A phenylalanine lies on a helix of the target, a DUF1878 domain-containing protein from Bacillaceae, with a run of glutamates on one side and a short loop on the other. The binder is a 119-residue nanobody that meets this site with its three variable loops, CDR1, CDR2 and CDR3. All structures here are models, and every effect on binding is an estimate that no experiment has tested.

Target sequence: MEDIIKRLEMLEYHQQLLIQMVDKNRHEFDWLIIKNRLTKEETAEFFELCEELNKKYQEQKADGFVFHVPLFQEFEKRLHSKLDCKEVIAACIKQGLYKELMIQLYKNLSN

Starting nanobody: QVQLQESGGGLVQAGGSLRLSCAASGTTDIIPIMGWYRQAPGKQREWVAGIAYPGYTKYADFVKGRFTISRDNAKNTVFLQMNSLKPEDTAVYYCNRLIRASGESTGPWGKGTQVTVSS

The two are predicted to dock like this:
Amino acid sequence: MEDIIKRLEMLEYHQQLLIQMVDKNRHEFDWLIIKNRLTKEETAEFFELCEELNKKYQEQKADGFVFHVPLFQEFEKRLHSKLDCKEVIAACIKQGLYKELMIQLYKNLSN
Amino acid sequence: QVQLQESGGGLVQAGGSLRLSCAASGTTDIIPIMGWYRQAPGKQREWVAGIAYPGYTKYADFVKGRFTISRDNAKNTVFLQMNSLKPEDTAVYYCNRLIRASGESTGPWGKGTQVTVSS
């Protein structure tokens, strides 16, 4: 128990130092993982959602019709509660994660 | 547009090692979920391993510590280090974009890279 607590405190200390050293440019999504404390599994779940939506988007694009409002509504409904929809769309565009899809979703960010 | 190229296959004796590579081209985006499949003659293609950005990995049960998937996120390149190779590992190995690190490929398939393990 105490050995685990000491190890966690050491890792948190090293993390604080690394955060001060990091240039967040080109790592906007990675920063959201850290800030919102997503686990590896939760991050993988986010990418699974994006892969599913990207497949739908590519199929619709090939058919000549993209229904971007329904794509956005599904993304918003299924997005992990730790992530803010506007923030994560912007971060993915900046970091180059599903950029084409996210630009489509960006069109539906509010008013 | 996005093209995946497999390489690193070859002929090796049982117990040997090979390192496969999968290089993505035609995009500047990070490809978040990628993985490896294999297909022996007359058999169905089967999932071997998957990796989700930045390093979340999953393996098929038959791998059990013999193979390691890794990625170079800066270059959209995925590797499969195969150790302790057995004749039953003989197959064409394919990389692909995945929907889930535990399988479920997006297709389409490339030419793959042949791995042949002699006894």

Numbering runs sequentially along each chain, not by an antibody scheme. Residues belong to the binder unless marked as the target's.

Problem. How does the starting design fare with I33L in CDR1 and I99L and T106N in CDR3?

Solution. The variant is a better predicted binder, and all three mutations are kept. Thr106 only grazed target Glu51, whereas Asn106 hydrogen-bonds to it, as suits an amide facing a carboxylate. Leu33 still rests on target Phe47 and Glu48 but leaves Glu51, against which Leu99 packs as Ile99 did. The Ala101 backbone gains a hydrogen bond to target Glu48, while Arg100 loses its salt bridge there and nears the like-charged target Arg78. The new hydrogen bonds may help, but no mutation can be credited alone.

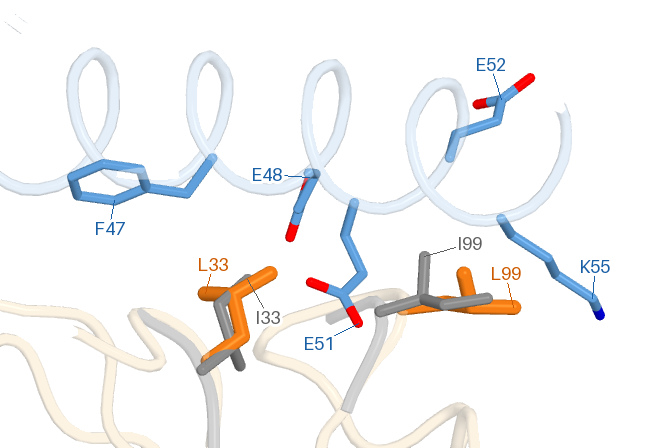
I33L and I99L beside target Phe47, Glu48 and Glu51, with old side chains gray, new ones orange and target residues blue. These views use one predicted model apiece and draw its polar contacts as dashes; the text counts only contacts that most of the models share.

Problem. What follows from adding D29G and P32L in CDR1 and Y56K in CDR2?

Solution. This variant is predicted to bind far worse and has no reliable pose. In the best design so far, Asp29 touches target Gly96 and hydrogen-bonds to the backbone of target Lys99. Pro32 packs against target Phe47 and Tyr98, and Tyr56 covers target Lys40, Glu41 and Ala44. Losing a hydrogen-bonding side chain, a rigid proline and an aromatic ring together probably unsettles both loops.

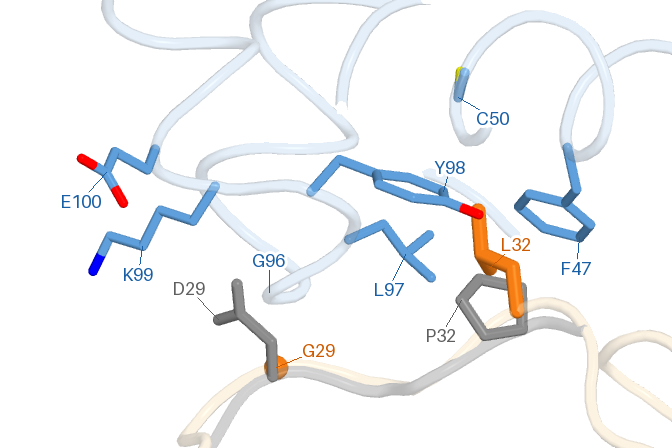
P32L and D29G laid onto the earlier design's pose, near target Phe47, Gly96, Tyr98 and Lys99.

Problem. Do Y56F in CDR2 and N106H in CDR3 help or hurt?

Solution. They give a poorer predicted binder. His106 preserves the hydrogen bond to target Glu51, and Leu33 picks up contact with that residue. Phe56, however, keeps only target Lys40, letting go of Glu41 and Ala44. Tyrosine's hydroxyl may suit this charged patch, although the histidine could share the blame.

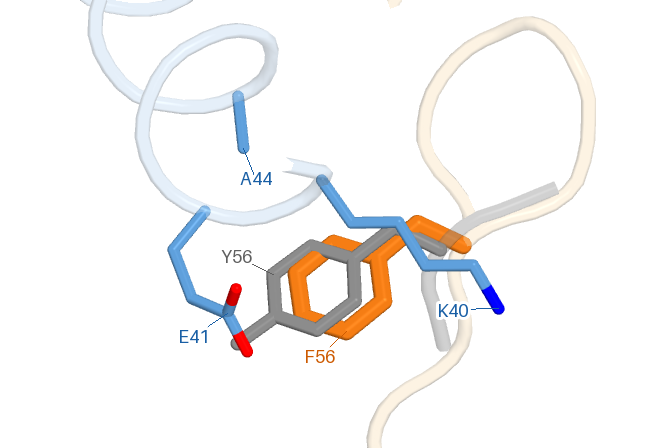
Y56F next to target Lys40, Glu41 and Ala44.

Problem. Where do I30Q in CDR1 and L98H in CDR3 leave the design?

Solution. It scores below the best design so far. Gln30 retains isoleucine's backbone hydrogen bond to target Gly96 and packing on Leu97, and adds a bond to the backbone of target Gln95. Leu98 hardly reached target Glu51, but His98 packs against target Glu48 and Glu51 and hydrogen-bonds to Glu48 and Lys55. Its neighbors rearrange: Arg97 and the Leu99 backbone gain contacts, but Leu99 comes off target Glu51, and Arg100 off target Glu48 and Glu52. The new bonds may not repay what they displace.

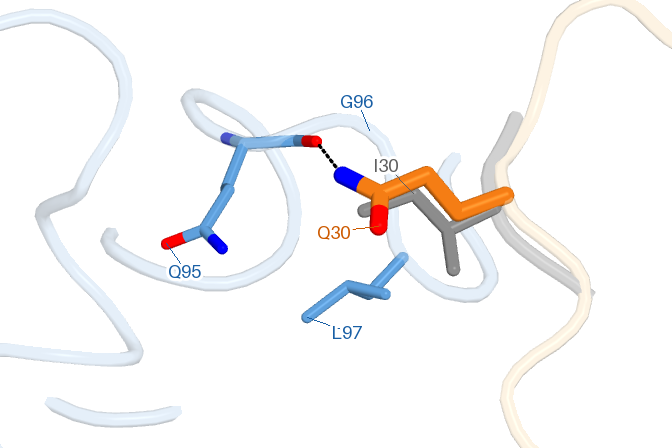
I30Q alongside target Gln95, Gly96 and Leu97.

Problem. What is the effect of G55S in CDR2 with L98Q in CDR3?

Solution. The variant is predicted to bind better and becomes the best design so far. Neither glycine nor serine at 55 touches the target steadily, and Gln98 only brushes target Glu51, as leucine did. Arg100 no longer sits near target Arg78, which may ease repulsion, but the mutated residues' own contacts do not explain the gain.

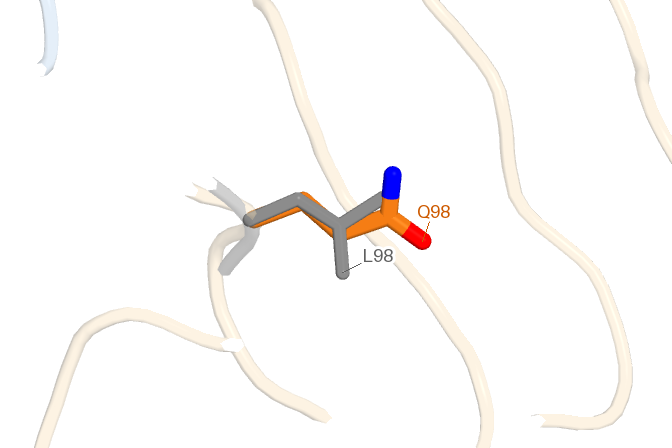
L98Q, with no target residue near enough to draw.

Problem. How does a variant with L33I, Y53D and R100Y, one in each loop, compare?

Solution. It is a much poorer predicted binder, with no dependable placement on the target. Tyr53 had hydrogen-bonded to target Asp30 and Gln95 while packing against target Asp30 and Phe47. Aspartate would remove that ring and set one negative charge near another. Tyr100 cannot form arginine's salt bridge to target Glu52. Isoleucine at 33 was tolerated in the starting design, so it is the least likely culprit.

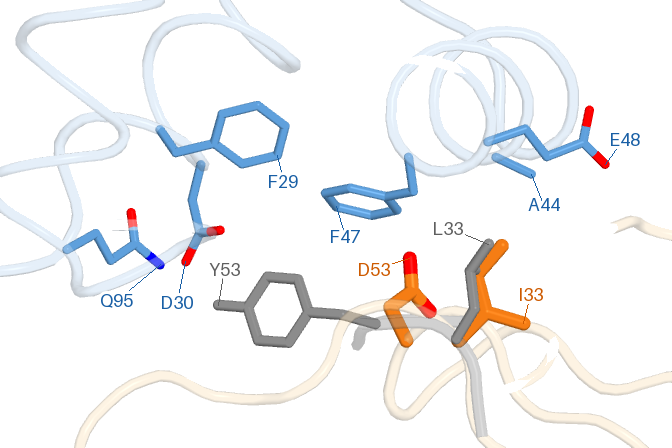
Y53D and L33I laid onto the earlier design's pose, near target Asp30, Phe47, Glu48 and Gln95.

Problem. What happens with L33V in CDR1 and L99A and A101K in CDR3?

Solution. Predicted binding is far worse, and the model cannot settle on a pose. Leu33 had leaned on target Phe47 and Glu48, and Leu99 on target Glu51 and Glu52, so shorter side chains plausibly leave gaps. Ala101 bonded to target Glu48 through its backbone, which needs no lysine.

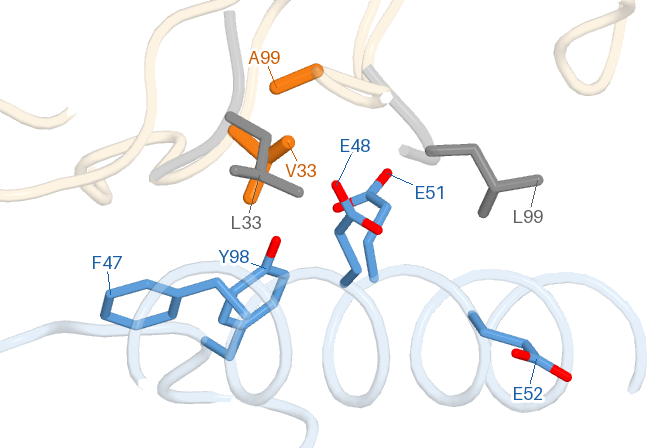
L33V and L99A facing target Phe47, Glu48, Glu51 and Glu52.

Problem. How do Y53Q in CDR2 and Q98R and L99N in CDR3 turn out?

Solution. The variant scores far below the best design so far, and its pose is uncertain. Glutamine can hydrogen-bond but lacks the flat ring that Tyr53 lays against target Phe47. Asn99 puts a polar group where leucine packed on target Glu51 and Glu52. Position 98 had scarcely any contact to lose, so the other two mutations seem likelier causes.

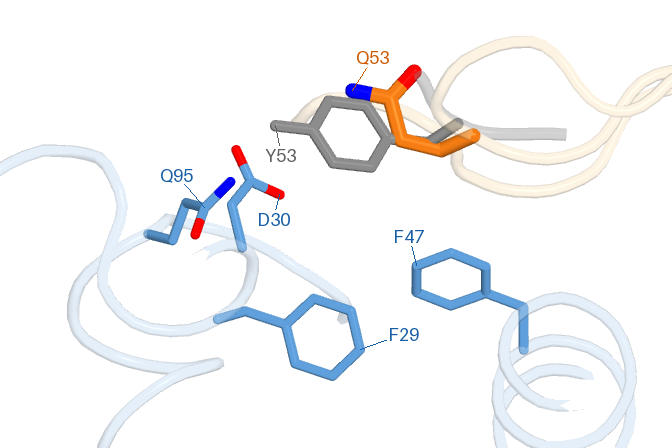
Y53Q near target Asp30, Phe47 and Gln95.

Problem. What comes of P32T, Y56R and R100K, spread across the three loops?

Solution. The result is a much poorer predicted binder. Thr32 keeps proline's packing on target Phe47 and Tyr98 and even hydrogen-bonds to the latter. Arg56 holds only target Lys40, losing Glu41 and Ala44. Lys100 still touches target Glu48 but lacks the salt bridge to Glu52, and Asn106 stops packing on target Glu51. Keeping the charge at 100 does not preserve arginine's contacts here.

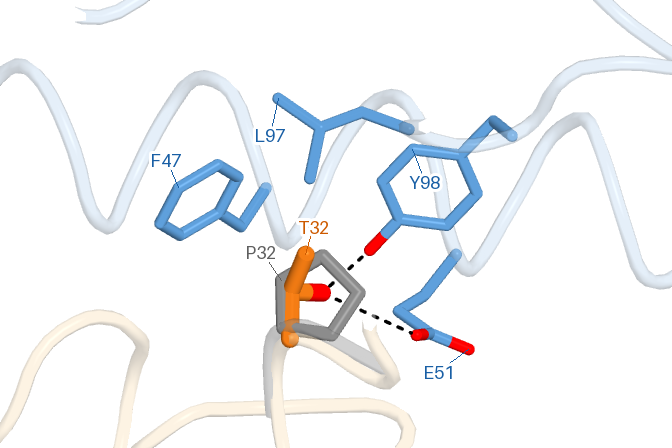
P32T beside target Phe47 and Tyr98.

Problem. What do R100G and N106S, both in CDR3, do?

Solution. They leave the design predicted to bind far worse. Ser106 matches asparagine's hydrogen bond and packing at target Glu51, and Arg97 gains packing there. Gly100 forfeits the salt bridge to target Glu52 and nearly all contact with Glu48. That loss, perhaps with a floppier loop, is the likelier cause, though it is not tested alone.

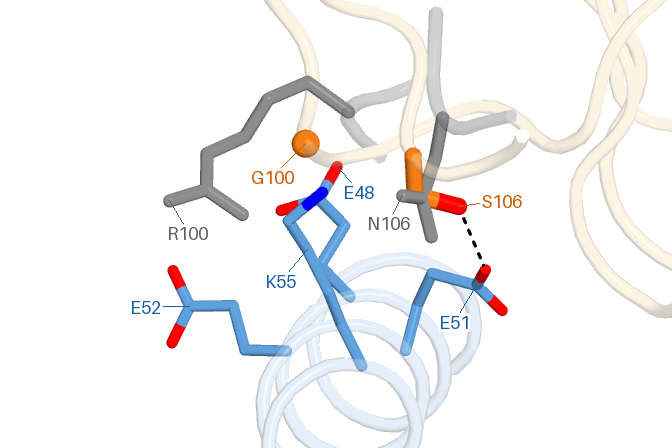
N106S and R100G near target Glu48, Glu51, Glu52 and Lys55.

Problem. How does the design respond to I30L in CDR1 and Q98L and L99R in CDR3?

Solution. It becomes a far poorer predicted binder. Leu30 keeps the contacts with target Gly96 and Leu97, and position 98 remains marginal. Arg99 gives up leucine's packing on target Glu51 and Glu52 and lands near target Lys55, while Asn106 loses its packing on target Glu51. Repulsion is a reasonable suspect, since even this acidic helix carries positive charges.

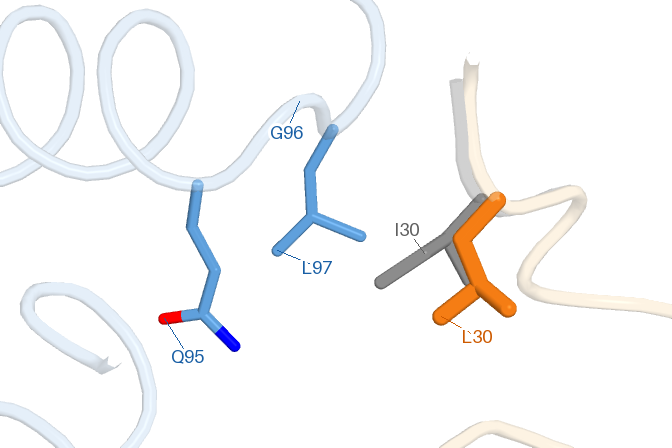
I30L next to target Gln95, Gly96 and Leu97.

Problem. What changes with T28S in CDR1 and A101V and S102T in CDR3?

Solution. The variant scores above the best design so far, and all three mutations carry forward. Position 28 has no steady contact before or after. Val101 maintains alanine's backbone hydrogen bond to target Glu48, which Ser102 grazed and Thr102 does not. Asn106 shifts its packing from target Glu51 to Lys55. The branched side chains might steady CDR3, but the contacts offer no clear explanation.

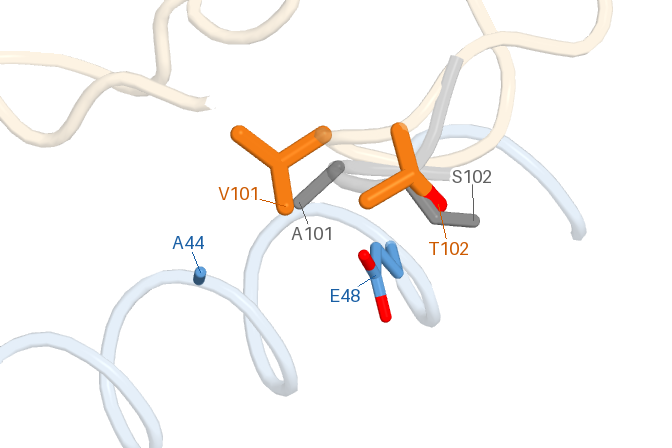
A101V and S102T by target Ala44 and Glu48.

Problem. How do P32R, Y53H and L99H, one per loop, fare?

Solution. The variant is predicted to bind much worse, and no convincing pose emerges. Arginine brings bulk and charge to where Pro32 fitted against target Phe47 and Tyr98. His53 is aromatic but may be too short to span target Asp30 and Gln95 as tyrosine does. His99 is more polar than the leucine that rested on target Glu51.

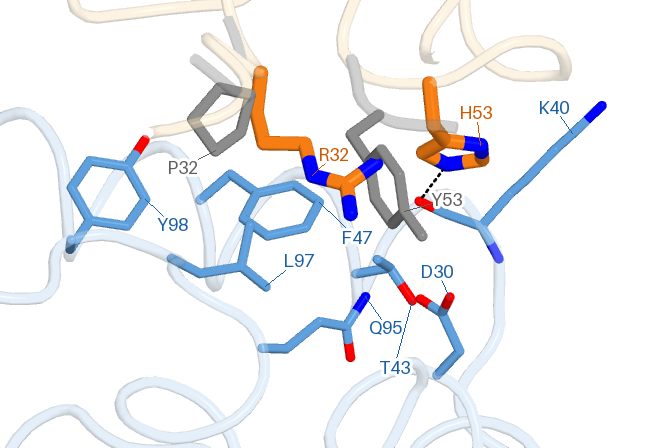
Y53H and P32R among target Asp30, Phe47, Gln95 and Tyr98.

Problem. What is the result of L33G in CDR1, Y53R in CDR2 and R100H in CDR3?

Solution. This variant scores far below the best design so far and cannot be placed with confidence. Leu33 and Tyr53 both packed against target Phe47, so replacing them probably strips away much of its nonpolar cover. His100 also has less reach than the arginine that lay on target Glu48.

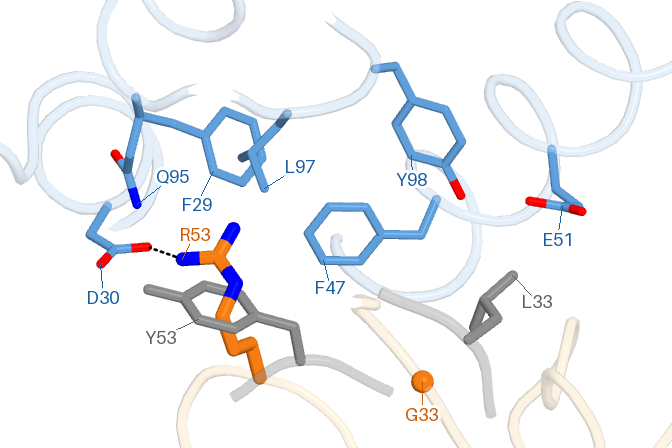
Y53R and L33G around target Asp30, Phe47 and Gln95.

Problem. What about D29R and L33W in CDR1 with Y56V in CDR2?

Solution. Predicted binding is much worse, with no trustworthy pose. Arg29 reverses the charge of the residue that bonded to the backbone of target Lys99. Tryptophan may be too large for leucine's place against target Phe47 and Glu48, and valine too small for tyrosine's across target Lys40, Glu41 and Ala44.

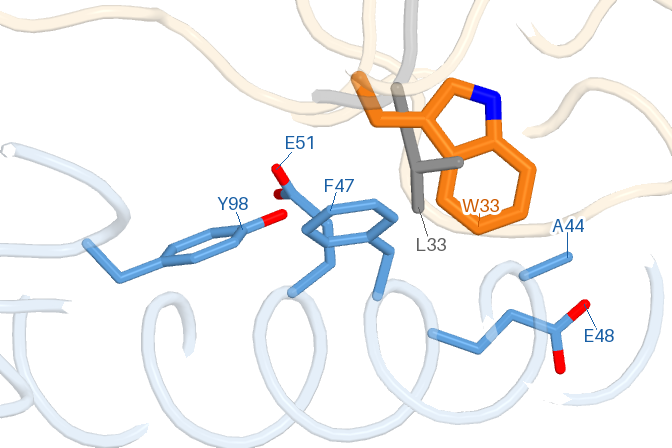
L33W beside target Phe47 and Glu48.

Problem. How does Y53R in CDR2 perform with L99E and N106S in CDR3?

Solution. The combination is a far poorer predicted binder, despite new salt bridges from Arg53 to target Asp30 and from Glu99 to target Lys55. Gone are Tyr53's contacts with target Phe47 and Gln95, and Leu99's packing on target Glu51. Ser106 lacks asparagine's hydrogen bond to target Glu51 and only skims Lys55. Surface charge pairs compete with water, which may be why they fail to make up the loss.

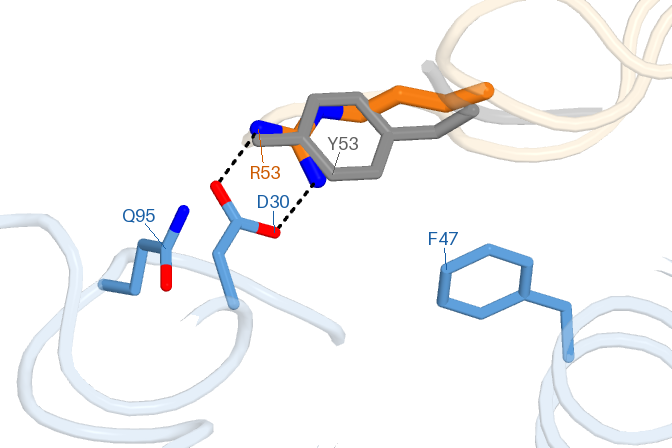
Y53R near target Asp30, Phe47 and Gln95.

The best design overall carries T28S, I33L, G55S, L98Q, I99L, A101V, S102T and T106N. It is predicted to bind far better than the starting nanobody, with a confidently modeled interface.

Final nanobody: QVQLQESGGGLVQAGGSLRLSCAASGTSDIIPLMGWYRQAPGKQREWVAGIAYPSYTKYADFVKGRFTISRDNAKNTVFLQMNSLKPEDTAVYYCNRQLRVTGESNGPWGKGTQVTVSS

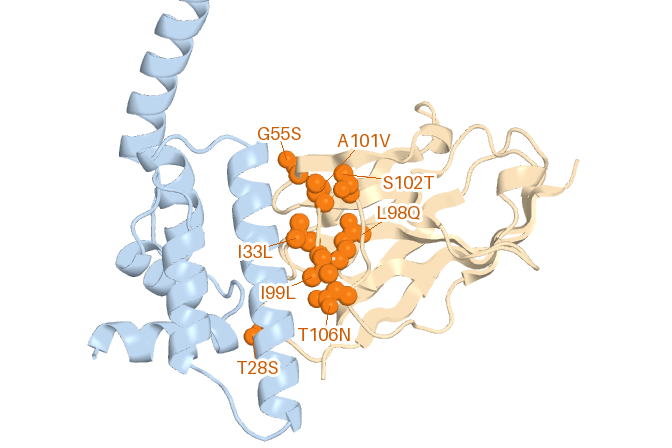
The final complex, with the target pale blue, the binder pale orange and side chains that differ from the start as orange spheres.

Because mutations came in groups, each position's preference is an inference. The predictions favor surrounding target Phe47 with proline at 32, leucine at 33 and tyrosine at 53, whose side chain also hydrogen-bonds to target Asp30 and Gln95. Asp29 and Ile30 hold the target loop around Gly96, and Tyr56 covers target Lys40, Glu41 and Ala44.

Along the acidic stretch, the predictions favor packing as well as polar bonds. Target Glu51 takes a salt bridge from Arg97, a hydrogen bond from Asn106 and nonpolar contact from Leu99. Target Glu48 meets the long side chain of Arg100 and the backbone of Val101.

They disfavor replacing either tyrosine, shrinking or greatly enlarging residue 33, shortening Arg100, and putting a small, polar or charged residue at 99. Extra hydrogen bonds and salt bridges are best avoided when they cost existing packing, while modest changes at the edge of the interface are worth exploring.